The target is the PKD domain of human polycystin-1: LEVLRVEPAACIPTQPDARLTAYVTGNPAHYLFDWTFGDGSSNTTVRGCPTVTHNFTRSGTFPLALVLSSRVNRAHYFTSICVEPEVGNV

The starting binder is a nanobody, numbered sequentially along its chain: QWQLVESGGGLVQAGGSLRLSCTASGFSLSTYIMGWYRQTAGNEREWVAAILINGATFYADSVKGRFTISRDNAKNTVYLQMNSLKPEDTAVYYCAAGRGLFSSSASRAKYWGQGTPVTVSS

Predicted starting complex, target first:
Amino acid sequence: LEVLRVEPAACIPTQPDARLTAYVTGNPAHYLFDWTFGDGSSNTTVRGCPTVTHNFTRSGTFPLALVLSSRVNRAHYFTSICVEPEVGNV
Amino acid sequence: QWQLVESGGGLVQAGGSLRLSCTASGFSLSTYIMGWYRQTAGNEREWVAAILINGATFYADSVKGRFTISRDNAKNTVYLQMNSLKPEDTAVYYCAAGRGLFSSSASRAKYWGQGTPVTVSS
Repeated sequence: LEVLRVEPAACIPTQPDARLTAYVTGNPAHYLFDWTFGDGSSNTTVRGCPTVTHNFTRSGTFPLALVLSSRVNRAHYFTSICVEPEVGNV
Repeated sequence: QWQLVESGGGLVQAGGSLRLSCTASGFSLSTYIMGWYRQTAGNEREWVAAILINGATFYADSVKGRFTISRDNAKNTVYLQMNSLKPEDTAVYYCAAGRGLFSSSASRAKYWGQGTPVTVSS
């Protein structure tokens, strides 16, 4: 059980419903995805789906933690998400 | 040239405490996720703790409540305070730095120390 990566890896603009996708070993339909965003928001838990949406309300570099759970194993993945001001945000 | 150097390992009796240090040179650890891993002979490296760029900390279940990771950016150093040590904590402890760290695969960390051995006697 392993998290291979989370996309997007490049900086994303500030926007509602930014999409993050975890690429994992095995079948994601069998896993629980616990997302921790380091922007002060509540954790988000998604069952059986490797994609989450999240509203980053300000630009910056935020820590990200993902805990992936199966029936028998757990994996932790830690990274950072770069969020830039949206072009044309006046 | 980059380097991570661990120190502070040694022999300690069960119930005792040790503080490990990991000092970076050649790069600033302030922009990296820092982690501690440990390894016993014949086994894969096991993730122990991580500290994220905003200071948030995460721990493996086996050490939660007993170990504390911290970082001093001015000294370019990360620490692992290990309290209430058990014989099961005996391992070589490694410091790691990366833009991403994994509990099941350490190969994605960008920088690794050479390790500091810790022995907990009963």

All structures and binding effects described here, however plausible, are computed and not measured.

The first design makes the binder mutations G98A and S105R in CDR3, where G98 has no stable contact and S105 only grazes target E2. The pair is computed to be favorable and is carried forward. Neither new residue holds the target, so the benefit may be indirect: binder L101 now packs against target F78, and binder F102 against target E2 and A75.

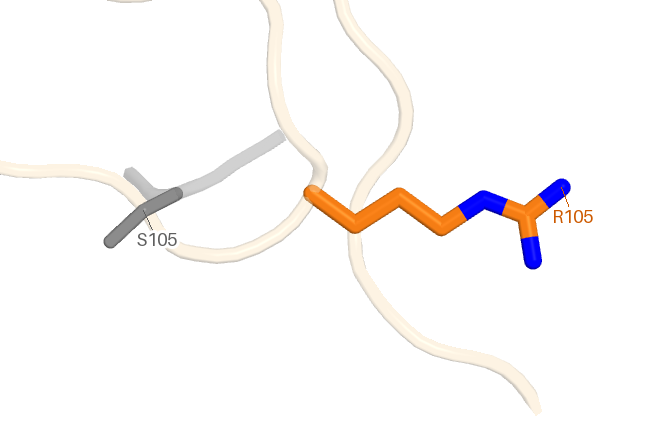
S105R, with the old side chain gray and the new one orange; target residues, where drawn in close-ups, are blue. Dashes in these pictures mark polar contacts in a single prediction; the description keeps to bonds found in a majority of the models.

R108A removes a CDR3 arginine that forms a salt bridge with target E2. It scores below the best design so far. Alanine makes no lasting contact, and the loop's backbone hydrogen bonds to target F78 and T79 slip along by one binder residue. Losing the charge pair is the likely cost.

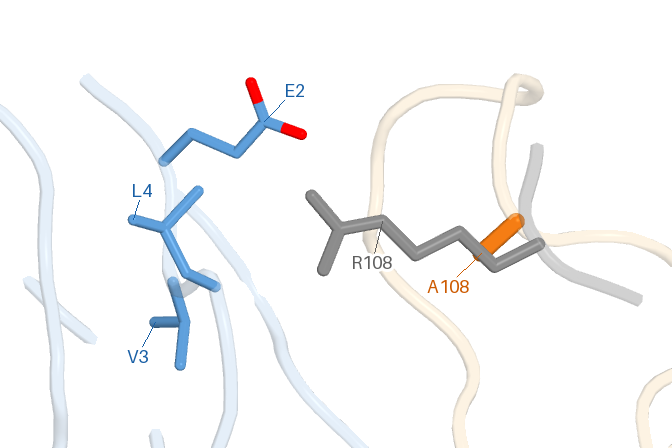
R108A beside target E2, V3 and L4.

The next design combines S28T, I53P, R99K and A109I. Binder I53 brushes target P63 and S80, R99 makes a backbone hydrogen bond to target T79, and the other two lack stable contacts. The set is predicted to diminish binding. No new residue engages the target, and the pose shifts, parting binder I33 from target F78 and T79. No single mutation can be blamed.

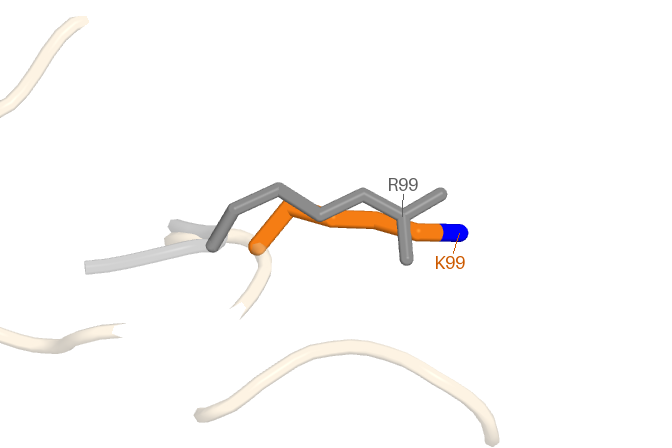
The R99K site.

I53P and R99K are then tried as a pair, again altering the residues by target P63, S80 and T79. This design ranks worse than the best so far. Its placement on the target is too uncertain to suggest why.

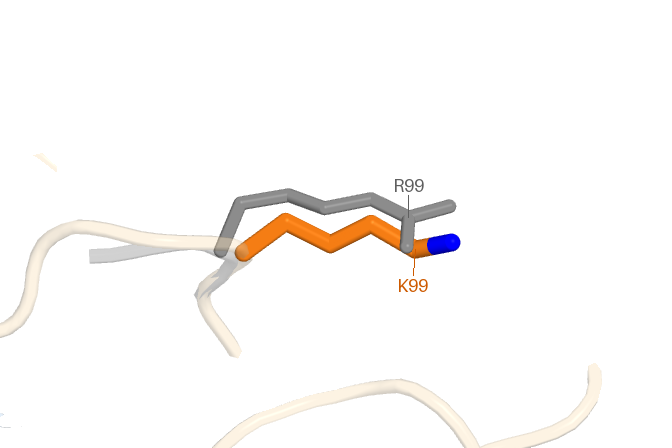
Close-up of R99K.

S103H and R108I replace a serine that pairs with the backbone of target H76 and the arginine that bridges to target E2. Together they are predicted to be very harmful, and no reliable pose emerges. Isoleucine cannot supply the charge, and histidine may crowd the backbone pairing.

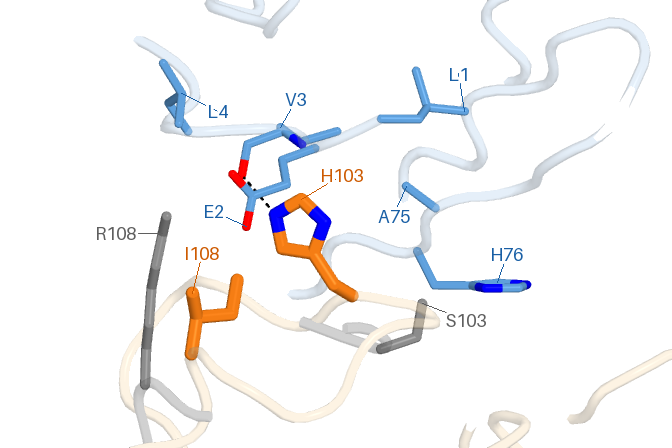
S103H and R108I near target E2, A75 and H76.

Another design carries F58R, L101I, F102T and R108S. Binder F58 rests on target A65 and F78, L101 pairs with the backbone of target F78, F102 lies against target residues including V3 and Y77, and R108 bridges to target E2. It scores far below the best design so far and cannot be placed with confidence. Giving up two aromatic rings and a salt bridge probably strips too much from the interface.

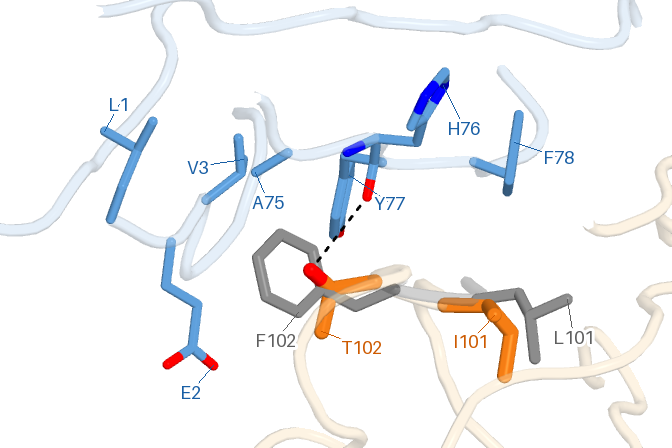
F102T and L101I near target V3, Y77 and F78.

I53P is next paired with A109I; binder I53 lightly touches target P63 and S80, while A109 has no steady partner. The combination is computed to be unfavorable. Neither replacement contacts the target, and a shifted pose separates binder I33 from target F78 and T79, and binder W47 from target H76, though these losses need not be the cause.

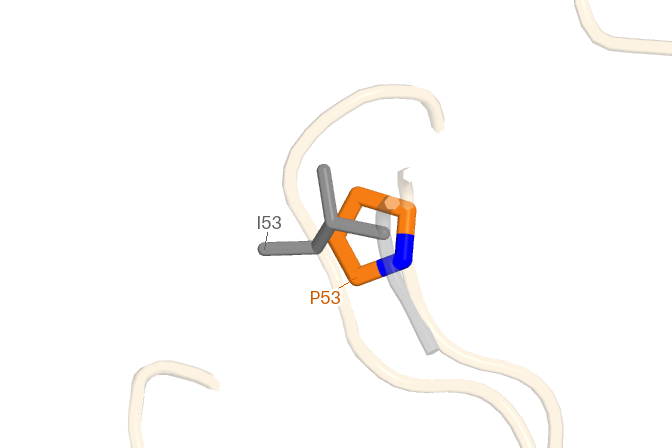
The I53P site.

A50L, F58V, L101M and R108H change three binder residues around target F78, plus the partner of target E2. The design ranks far worse, with no dependable pose. A larger residue at 50 and a smaller one at 58 may misshape the pocket for that ring, while mostly neutral histidine is a poor substitute for arginine.

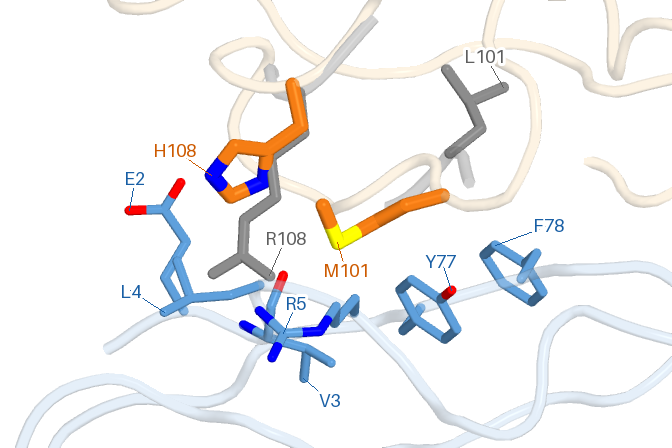
L101M and R108H near target E2, Y77 and F78.

S28T in CDR1 and T57A in CDR2 alter residues without stable target contacts. The pair is predicted to be harmful, though with some doubt. Both stay out of contact, but binder D61 loses its salt bridge to target R74 and binder L101 its packing against target F78, suggesting an indirect effect.

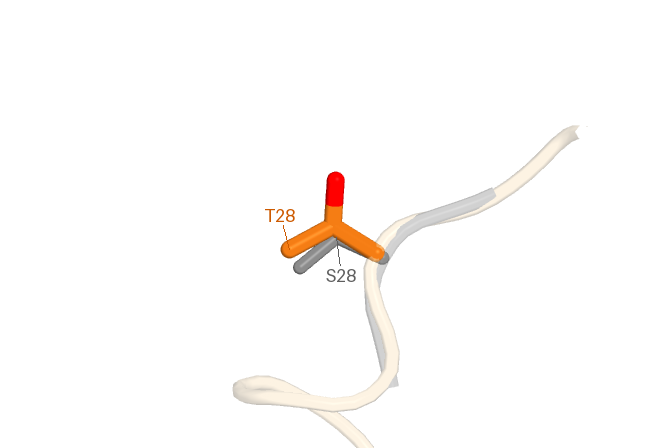
The S28T site.

L29F, Y32F, T57A and A109I likewise change binder residues with no steady hold on the target. They are predicted to boost binding greatly, and all four are kept. The new side chains make no stable contacts, but the pose shifts: binder A56 and F58 gain packing against target P63, and binder L52 against target T79, while binder I33 and W47 lose contacts. The mutations may reshape the loops from within, although their individual shares are unknown.

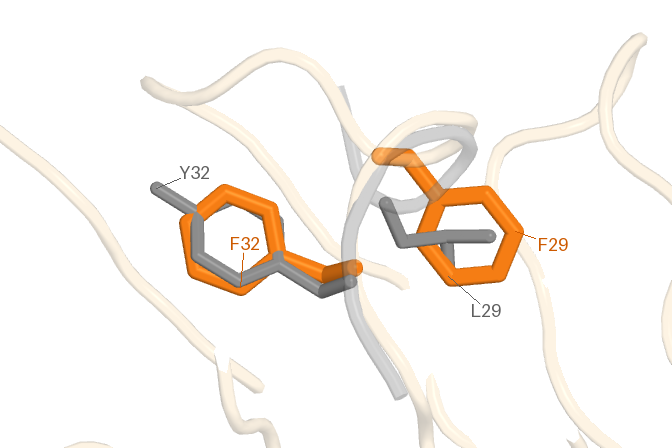
The L29F and Y32F sites.

R99K is now tried alone, at a binder position that no longer holds the target. It is predicted to be harmless but brings no gain, and is not kept. Lysine also makes no contact, consistent with a side chain that matters little here.

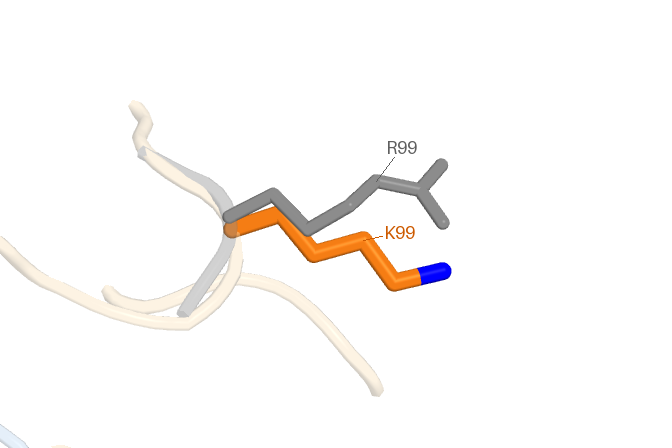
Close-up of R99K.

F102W enlarges a binder residue whose backbone now pairs with that of target F78. The design scores below the best so far. Tryptophan keeps the hydrogen bond and adds packing against the same residue, but binder F58 loses target A65. The larger ring may disturb the neighboring fit.

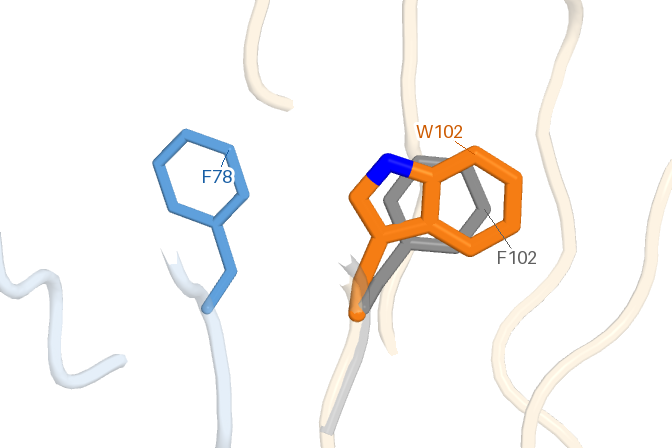
F102W beside target F78.

S28T alone adds a methyl group to a binder residue outside the interface. The change is computed to be neutral and is left behind. Threonine stays out of contact, and a new salt bridge from binder R105 to target E2 brings no evident benefit.

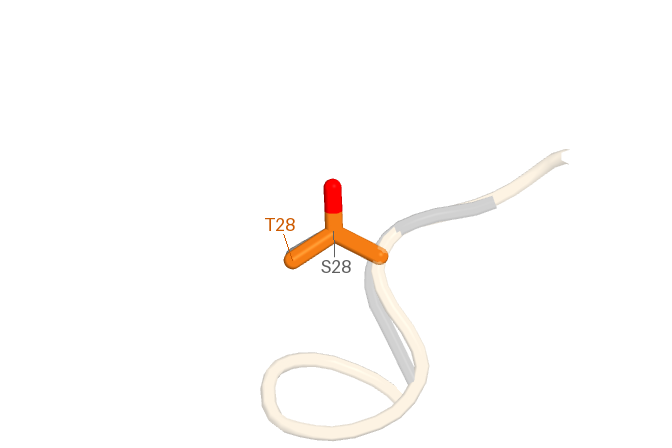
Close-up of S28T.

F58Y, L101F, A106S and R108A come next. Binder F58 covers target P63, A65 and F78, L101 sits among target V3, Y77 and T79, A106 has no partner, and R108 bridges to target E2. The set is computed to be strongly unfavorable. Binder Y58 loses target P63, F101 keeps only target Y77, and S106 and A108 make no stable contact. Poorer nonpolar fit and the missing charge may both contribute.

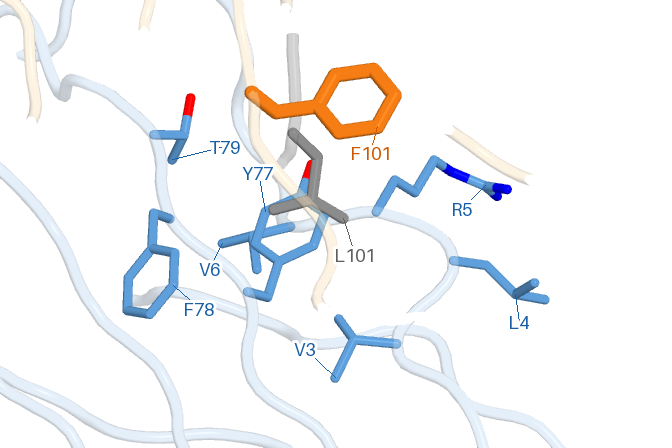
L101F near target V3, Y77 and T79.

I53P is then made alone, where binder I53 now has no stable contact. It is predicted to be helpful and joins the best design so far. Proline does not touch the target either, but binder W47 regains target H76. Proline may stiffen CDR2 in a useful shape; the earlier designs containing it had other mutations alongside and a different background.

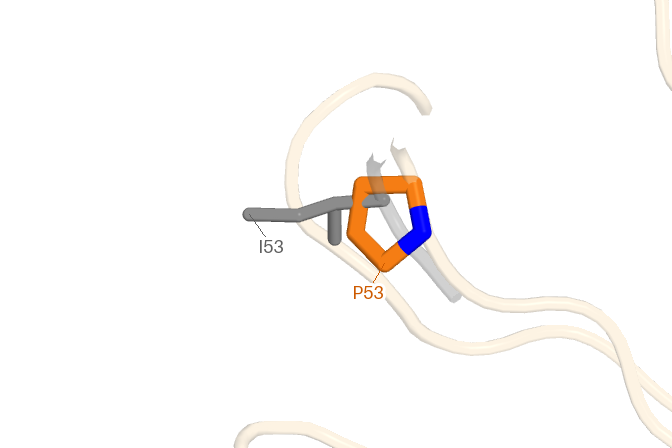
Close-up of I53P.

S28T and R108A together change the noncontacting CDR1 serine and the arginine that lies against target E2 and pairs with its charge. The design ranks worse. Binder T28 remains uninvolved, A108 only grazes target E2, and binder S107 loses its hydrogen bond to that glutamate. The earlier single mutations point to R108A as the likely cause.

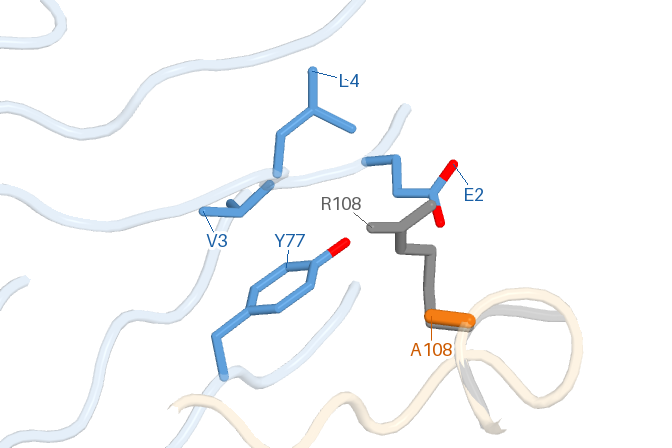
R108A near target E2, V3, L4 and Y77.

F102Q puts a polar amide in place of the binder ring that rests on target F78, at a position also paired with its backbone. It is predicted to diminish binding sharply. The pose shifts, with glutamine instead hydrogen bonding to the backbone of target V3 and leaning on target Y77, and binder G100 loses its bond to target T79. Phenylalanine seems to keep CDR3 aligned with the target strand.

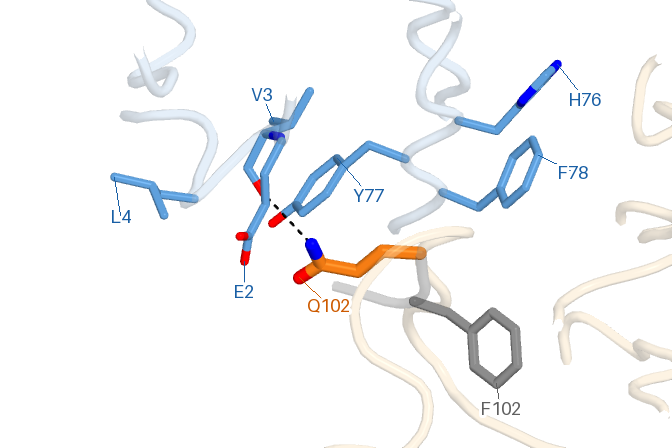
F102Q near target V3, Y77 and F78.

S28T, I33V, A98G and R108A are combined. Binder S28 and A98 lack stable contacts, I33 brushes target F78 and T79, and R108 bridges to target E2. The design scores far below the best so far. Binder V33 and A108 barely reach the target, and L101 loses target V3. The drop exceeds that for S28T with R108A, so the smaller valine or the more flexible glycine may add to the harm.

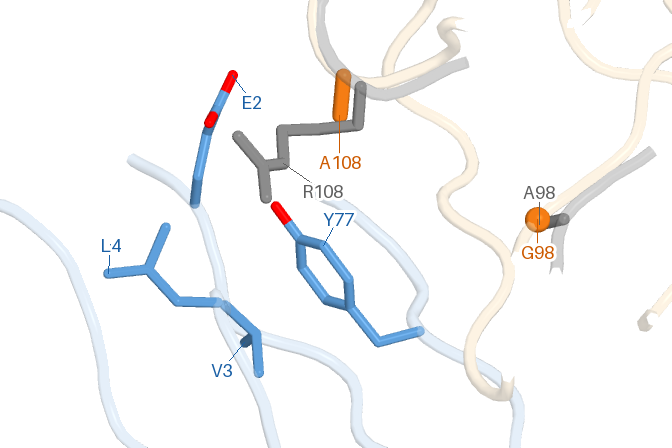
R108A and A98G, with target E2, V3, L4 and Y77.

The best design overall carries L29F, Y32F, I53P, T57A, G98A, S105R and A109I. It ranks far better than the starting nanobody, and its interface is predicted with moderate confidence. Its sequence is: QWQLVESGGGLVQAGGSLRLSCTASGFSFSTFIMGWYRQTAGNEREWVAAILPNGAAFYADSVKGRFTISRDNAKNTVYLQMNSLKPEDTAVYYCAAARGLFSSRASRIKYWGQGTPVTVSS

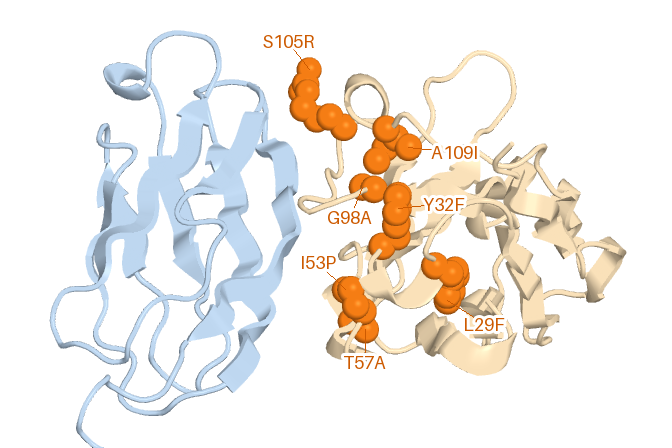
The final complex, with the target pale blue, the binder pale orange and the mutated side chains as orange spheres.

The predictions favor a binder that pairs CDR3 with the target strand from H76 to T79, through backbone hydrogen bonds from binder G100, F102 and S104. They favor nonpolar side chains around target F78, supplied by binder W47, A50, L52, F58 and F102, with binder L52, A56 and F58 covering target P63. Binder position 101 suits a leucine among target V3, R5, Y77 and T79, and position 108 an arginine for target E2, supported by a hydrogen bond from binder S107. The changes to avoid are removing that arginine, replacing binder F102 with bulkier tryptophan or polar glutamine, and altering several interface residues at once. The predicted gains come from keeping these side chains and varying loop residues with little or no direct contact, which probably tunes how the interface is presented.